# Substitutions in a nanobody against dual specificity phosphatase 28

The target was dual specificity phosphatase 28 from Sauria.

Target sequence: MKLSILGLLGLESVTVADSLFISNSRSACCESLLSQERITFCINVSRQQPFPSFQQGQLLRIPVFDDPSEDLYKYFEHCSDAIEDTIQRGGNCLVYCKNGRSRSATICTAYLMKHQKLRLKDAFEIVKNARPMAEPNAGFWSQLQKYEDHLQRQQQRTLSSNTISHNKYIDSDYNVVKFL

Starting nanobody, numbered sequentially along the chain: QVQLQESGGGLVQAGGSLTLSCAVSGLTFSKYSMGWFRQAPGKEREFVAAIIVLVDTTYYTDSVKGRFTISRDNAKNTVFLQMNSLKPEDTAVYYCAALRFYSENRVGLPGAYDYWGQGTQVTVSS

Co-folded model of the target and the binder:
């Protein structure tokens, strides 16, 4: 059964365990939806969108406009960790903005990249499949690419640390010639 | 083990200024909201100011807006309260407190805070 456009309110799960959700502001302020999905932490990625009347959980505002010049990158690491902390404590998290298109999709993508160890394309494909209207603005997409590079450099440093103790050089493809 | 340690209290004349500091250890600073509360003799502990560290958003009780400024130094895990234009009614013991998570709806509620400092006396003479 198809819902009408006027009847399409909902929280879309972006995790297999139904632990992280994305929505617009109208759905986030529908308290029955939050109760149904047992939401315990709401992240409001906006300057002006309201919070739900939500007494059983935690509320956080990330105060940015949907504008390419806004800086979301500075929130990616700690916000992703806050989402993971909630999930590891048995709670469920909702990330929303006005339309559920750009700001919230950006934060959800960053979380999937860090904590599910996904490349940007694969992380965003999950978000896009859950919410077909997901579309970070061009500035936020560039910030996600920067975050992908950051996460890859961390992985590359770990690999280099594991191999450097006995080698004289390492080439650009991480291929190593041993000296014996 | 979490520890909060206030400093910078003292005696000051009306119209003067003080800066309170709260050194915090044993927690991940960016995961907390930090608050300042005060308690005058015979009164209940009341909210003064708070900061949600992750987003740098600040809150103030009406009686201190424009006079007090809460701030922080993440490198030193320290929260500050700059108090200007002090009045005798600002006389109280000032407490630093830490609230787990980013509870915008709870930053003004003393019962929501998980950790408390021992307090520092501020006395404003006429």
């Amino acid at each position: 059964m198809k819902l009408s456009i006027l009847g399409l309110l909902g929280l879309e799960s972006v995790t297999v365990a139904d632990s992280l959700f994305i929505s617009n502001s109208r759905s986030a302020c529908c308290e029955s939806l939050l109760s149904q999905e047992r939401i315990t932490f709401c992240i409001n990625v906006s300057r002006q969108q309201p919070f739900p009347s939500f007494q059983q959980g935690q509320l956080l505002r990330i105060p940015v406009f949907d504008d390419p010049s806004e800086d979301l990158y500075k929130y990616f690491e700690h916000c992703s960790d806050a989402i993971e902390d909630t999930i590891q404590r048995g709670g469920n998290c909702l990330v929303y903005c006005k339309n559920g298109r750009s700001r919230s999709a950006t934060i959800c993508t960053a979380y999937l990249m860090k904590h599910q160890k996904l490349r940007l394309k694969d992380a965003f494909e999950i978000v896009k499949n859950a919410r077909p209207m997901a579309e970070p603005n061009a500035g936020f997409w560039s910030q996600l690419q920067k975050y992908e590079d950051h996460l890859q450099r961390q992985q590359q440093r770990t690999l280099s640390s594991n191999t450097i103790s006995h080698n004289k050089y390492i080439d650009s493809d991480y291929n190593v010639v041993k000296f014996l | 083990q979490v520890q909060l340690q206030e400093s910078g209290g003292g005696l000051v004349q009306a119209g003067g200024s003080l800066t309170l500091s709260c050194a915090v250890s044993g927690l991940t600073f960016s995961k907390y909201s930090m608050g300042w509360f005060r308690q005058a003799p015979g009164k209940e502990r009341e909210f003064v100011a708070a900061i949600i560290v992750l987003v740098d958003t600040t809150y103030y009780t009406d009686s201190v807006k424009g006079r007090f400024t809460i701030s922080r130094d993440n490198a030193k895990n320290t929260v500050f309260l700059q108090m200007n234009s002090l009045k005798p009614e600002d006389t109280a013991v000032y407490y630093c407190a830490a609230l787990r998570f980013y509870s915008e709806n709870r930053v003004g509620l003393p019962g929501a805070y998980d950790y408390w400092g021992q307090g520092t006396q501020v006395t404003v003479s006429s």

All structures and effects on binding were computed rather than measured.

## F101S

Carrying F101S in CDR3, the nanobody was predicted to bind more weakly than the start, which remained the working design. Serine replaced a large aromatic ring with a small polar group. Neither version could be placed reliably on the target, so no contact explained the loss.

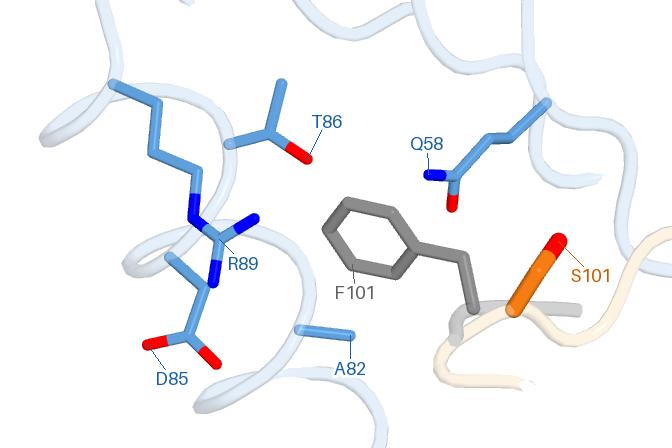
F101S, with the old side chain in gray, the new one in orange, and target residues including Q58, A82 and D85 in blue. Here and below, any dashes link polar atoms that lie close in one sampled model; some don't hold up in repeat predictions, and the text doesn't count them.

## F101R

Introduced into the working design, F101R produced a predicted loss in binding and was dropped. Arginine retained bulk but added a positive charge. The binding geometry was again uncertain, although the serine and arginine results together suggested that this position preferred a hydrophobic ring.

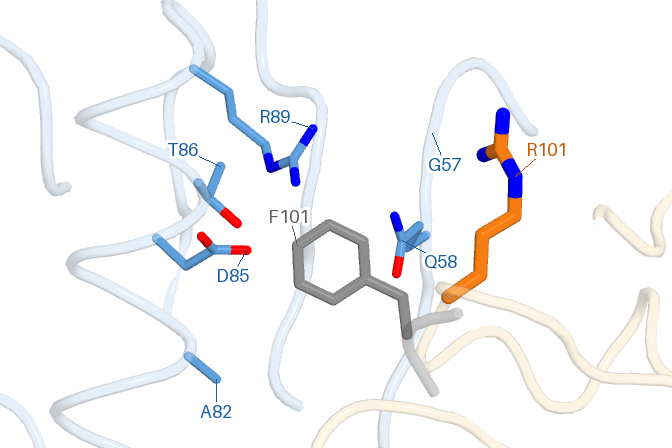
F101R beside target residues Q58, A82, D85 and R89.

## S30E

The S30E mutant's modelled grip on the target was tighter than before, and it became the working design. A well-defined complex now emerged, with the new CDR1 glutamate resting against H78 in a target helix. Its greater reach may have helped, but there was no reliable serine complex for comparison.

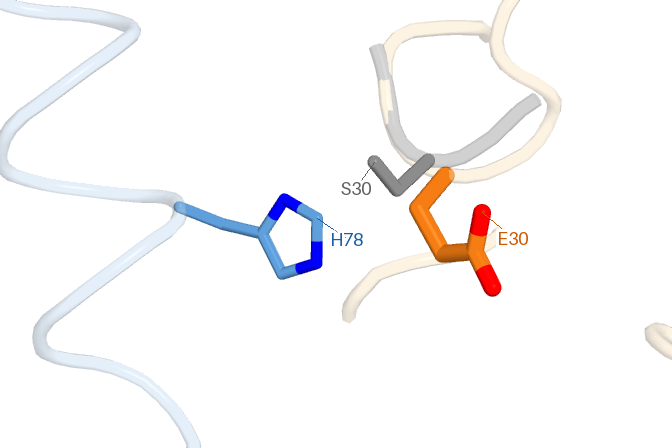
S30E next to target H78.

## Y102W

Y102W in CDR3 registered as about equal to the working design in predicted binding and was not kept. Tyrosine had touched target F41, L60 and A82, whereas the larger tryptophan exchanged F41 for H78. Elsewhere, binder K31 gained a salt bridge to target D81, and binder S103 lost its hydrogen bond to target Q58. These changes may have offset one another.

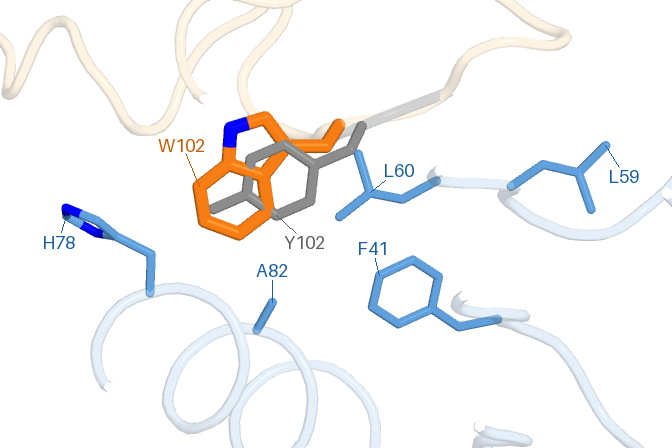
Y102W among target residues F41, L60, H78 and A82.

## N105M

With N105M, predicted binding moved sharply downward, so asparagine stayed. This CDR3 residue had hydrogen-bonded to the backbone of G57 in a target loop and lain against L59 in the adjoining strand. The mutant had no dependable placement. Methionine lacks the polar amide, which suggested that hydrophobic contact could not replace hydrogen bonding here.

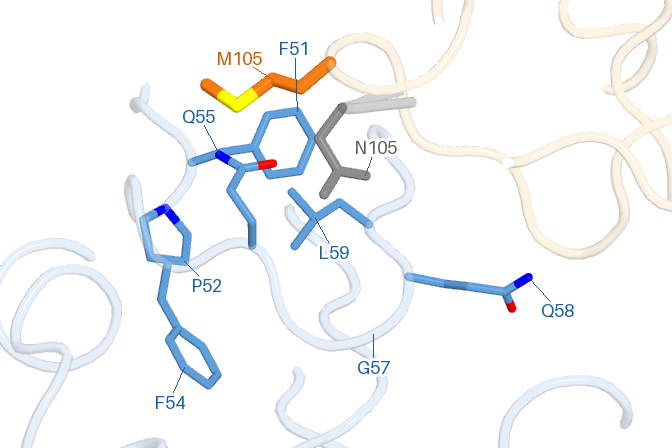
N105M with target residues including F54, G57, Q58 and L59.

## R100Q, F101M, Y102H and E104I

Carrying R100Q, F101M, Y102H and E104I in CDR3, the nanobody was expected to bind far more weakly, and the set was discarded. Binder R100 had formed a salt bridge with target D85, despite lying near the like-charged target R89. Binder F101 had contacted target Q58 and A82, while binder Y102 had covered a hydrophobic patch.

Binder E104 had nestled against target F51, L59, L60 and R61, pairing backbone to backbone with L59 and hydrogen-bonding to the backbone of R61. The mutant gave up both charges and much aromatic surface, and yielded no clear complex. No single substitution could be blamed.

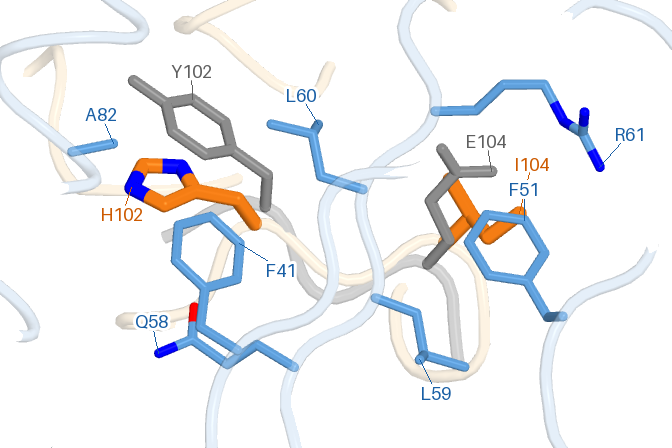
Y102H and E104I with target residues including F41, F51, L60 and R61.

## L54Q, S103D, E104D and N105D

Introduced together, L54Q, S103D, E104D and N105D produced a large computed loss in binding and were not retained. In CDR2, L54 had leaned on target Y75 and H78, while binder residues 103 to 105 had run along target G57 to R61.

No trustworthy arrangement remained. Consecutive aspartates concentrate negative charge, which is costly to remove from water, and glutamine is more polar than leucine. Either effect could have contributed.

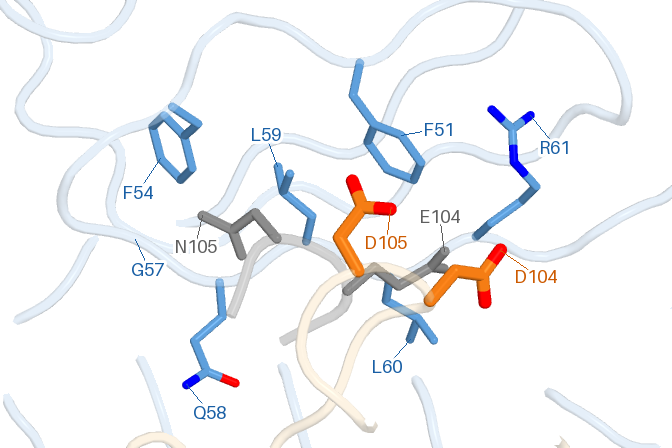
E104D and N105D alongside target F51, F54 and G57 to R61.

## R100H, F101D, S103T and E104P

With R100H, F101D, S103T and E104P, the predicted grip was far looser, and the working design stood. The mutant's contacts could not be established. Proline lacks a backbone NH and restricts the chain, so it may have disrupted pairing with target L59. Aspartate also put a charge where the ring had met target A82, and histidine was a poor replacement partner for target D85. These possible causes were not separated.

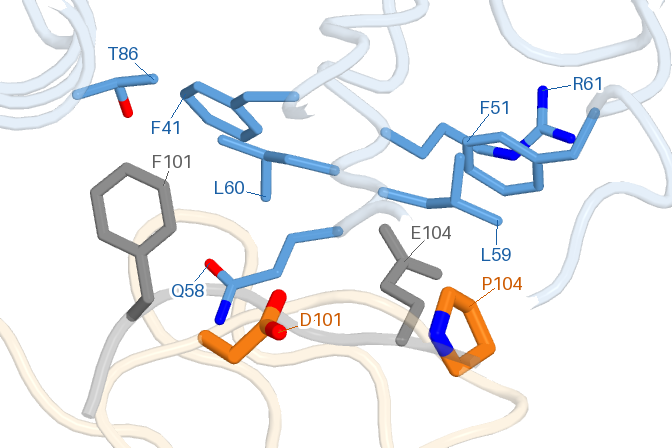
E104P and F101D laid onto the earlier design's pose, with target residues including F41, Q58, L59 and R61.

## R106K

R106K left computed binding essentially unchanged, and arginine was retained. The CDR3 arginine had hydrogen-bonded to the backbone of target loop residues Q55 and Q56. Lysine kept the positive charge but settled against target Q58, and binder S103 lost its hydrogen bond to that residue. The loop apparently tolerated either basic side chain.

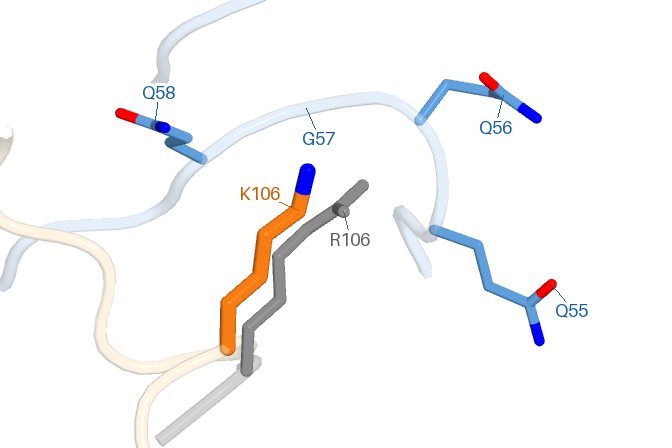
R106K near target residues Q55 to Q58.

## E30D, V55Y, Y102R and E104F

For E30D, V55Y, Y102R and E104F together, the predicted direction of binding was steeply downward, and none was adopted. In CDR2, V55 had fitted against target L60, I62, P63 and Y75, a largely nonpolar surface that tyrosine may have crowded.

The mutant also shortened the side chain touching target H78, put a charge at a hydrophobic contact and removed the binder's E104 carboxylate. With no credible complex, their individual effects remained unknown.

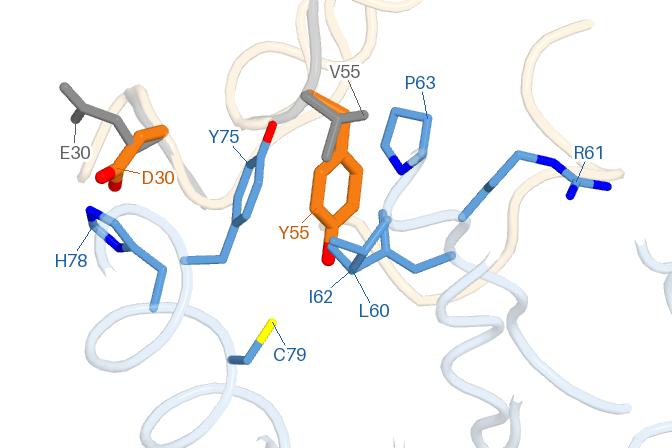
V55Y and E30D laid onto the earlier design's pose, with target residues including I62, P63, Y75 and H78.

## G111S

Carrying G111S, the nanobody was predicted to bind much as before, so the working design kept glycine. Neither residue at this CDR3 position touched the target consistently. Binder N105 gained a hydrogen bond to the backbone of target F54 while binder S103 lost its bond to target Q58, possibly an even trade.

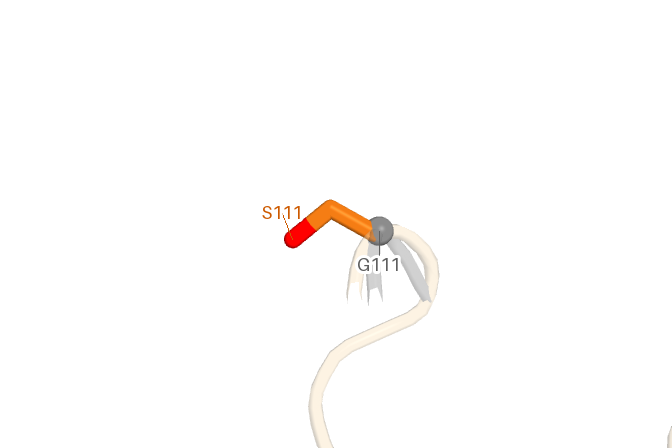
G111S, with the old binder laid onto the new pose and no target residue close enough to draw.

## S103H

Placed in the working design, S103H lowered predicted binding and was rejected. Serine had sat against target Q58 and hydrogen-bonded to it, whereas the histidine mutant had no settled position. Other mutants had lost that bond at no evident cost, so the ring's bulk was a likelier cause than the missing bond.

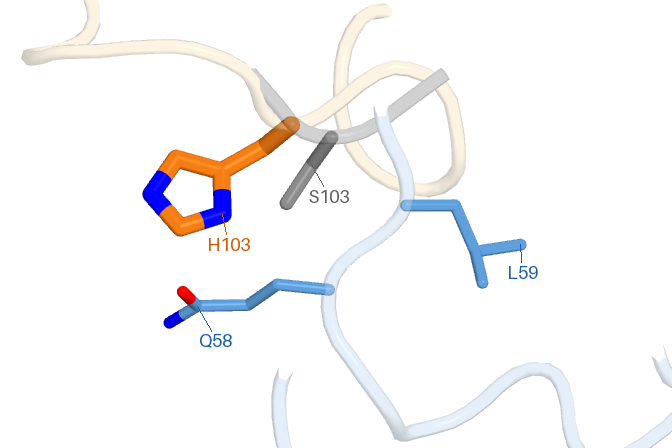
S103H beside target Q58 and L59.

## E104F

The E104F mutant's modelled hold was far looser than before, and glutamate stayed. This substitution alone was enough to leave the complex undefined. A phenyl ring might seem suited to target F51, L59 and L60, but it cannot offer a side-chain hydrogen bond to the backbone of target R61. Glutamate's reach and polar tip probably both mattered, consistent with the losses in mutants containing isoleucine, aspartate or proline here.

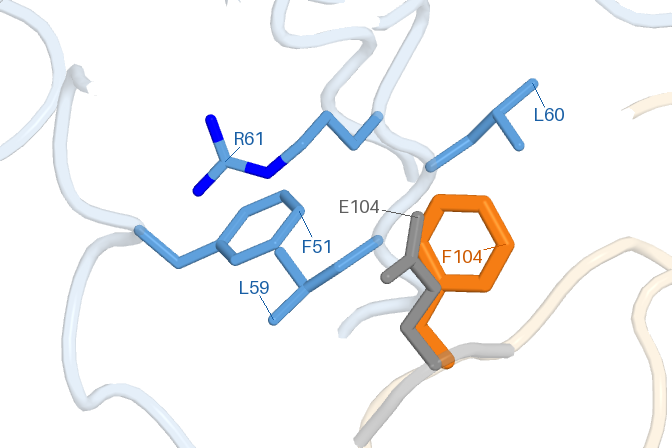
E104F laid onto the earlier design's pose, with target F51, L59, L60 and R61.

## L109R

L109R amounted to no real change in predicted binding and was left out. Neither leucine nor arginine made lasting contact with the target, which probably explained why this CDR3 position accepted a charge. The hydrogen bond from binder S103 to target Q58 again disappeared without apparent penalty.

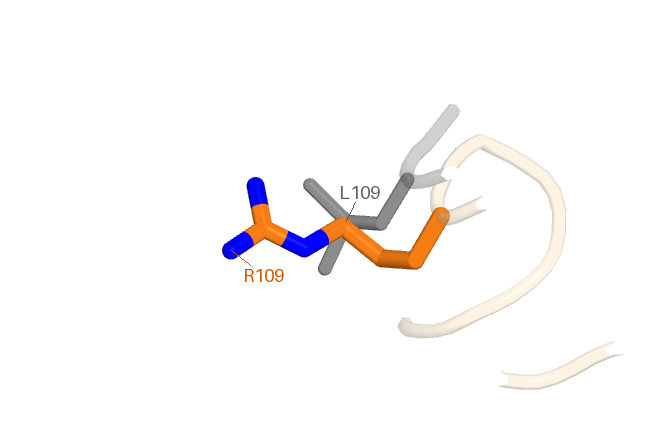
L109R, with no target residue near enough to show.

## V55M, Y102W, V107Q and G111S

V55M, Y102W, V107Q and G111S sent predicted binding sharply upward, and all entered the working design. Binder M55 kept valine's contacts with target P63 and Y75 but not L60 or I62. Binder W102 met target H78 in place of F41, L60 and A82. Binder positions 107 and 111 still made no persistent contact.

Along the target's helical surface, binder R100 switched its salt bridge from D85 to D81, which binder F101 now also touched. Binder R106 gained contact with target Q58, while binder E30 and L54 left target H78.

Y102W and G111S had each been neutral alone, so the gain presumably arose from V55M, V107Q or a combined effect. The contacts did not settle which.

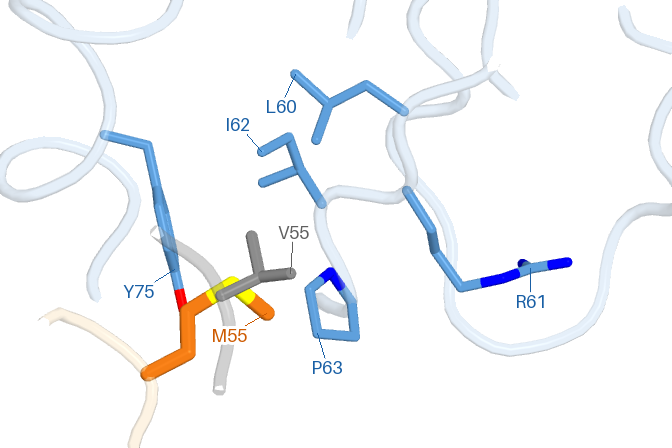
V55M among target residues L60, I62, P63 and Y75.

## Q107F

Carrying Q107F, the nanobody was predicted to be a stronger binder, and the substitution was kept. Neither side chain engaged the target steadily. However, binder L54 regained target H78, binder W102 moved from target H78 to L60, and binder S103 came to rest against target Q58. The ring may have acted indirectly, by influencing the shape of CDR3.

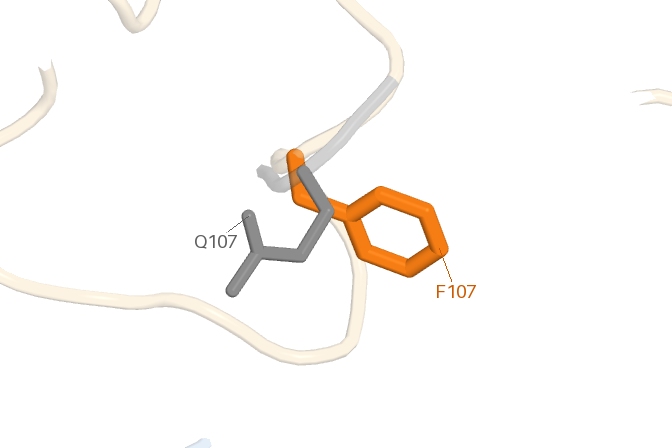
Q107F, with no target residue within drawing range.

## The resulting design and what the predictions favored

The best design overall carried S30E, V55M, Y102W, V107F and G111S, and was predicted to bind far better than the start.

Final sequence: QVQLQESGGGLVQAGGSLTLSCAVSGLTFEKYSMGWFRQAPGKEREFVAAIIVLMDTTYYTDSVKGRFTISRDNAKNTVFLQMNSLKPEDTAVYYCAALRFWSENRFGLPSAYDYWGQGTQVTVSS

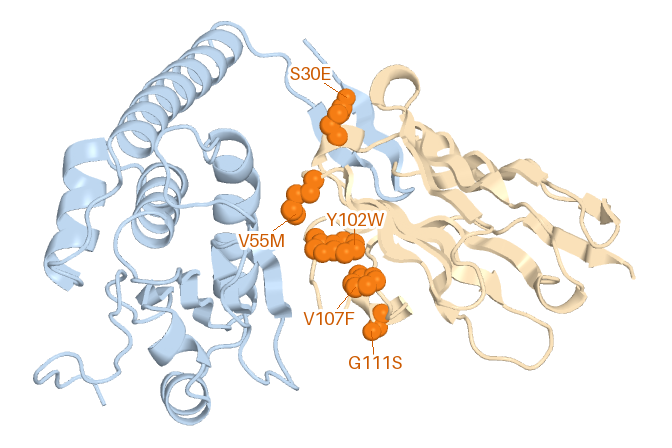
The whole final complex, with the target in pale blue, the binder in pale orange and side chains that differ from the start as orange spheres.

The predictions favored a CDR3 running along the target strand from Q58 to R61 and hydrogen-bonding to the backbone there and in the preceding loop. In the binder, this meant glutamate at 104, asparagine at 105, a small serine at 103, and arginine or lysine at 106.

Around that core, they favored aromatic binder residues at 101, against target D81, A82 and D85, and at 102, against target L60. Binder R100 supplied a positive partner for target D81, and hydrophobic binder L54 and M55 covered target P63, Y75 and H78, although these positions were never varied alone. Phenylalanine was preferred to glutamine at binder position 107 despite making no steady contact.

The clearest things to avoid in the binder were hydrophobic replacements at 104 or 105, a bulky ring at 103, and small polar or charged residues at 101. Above all, the predictions favored preserving the polar side chains that met the target's backbone.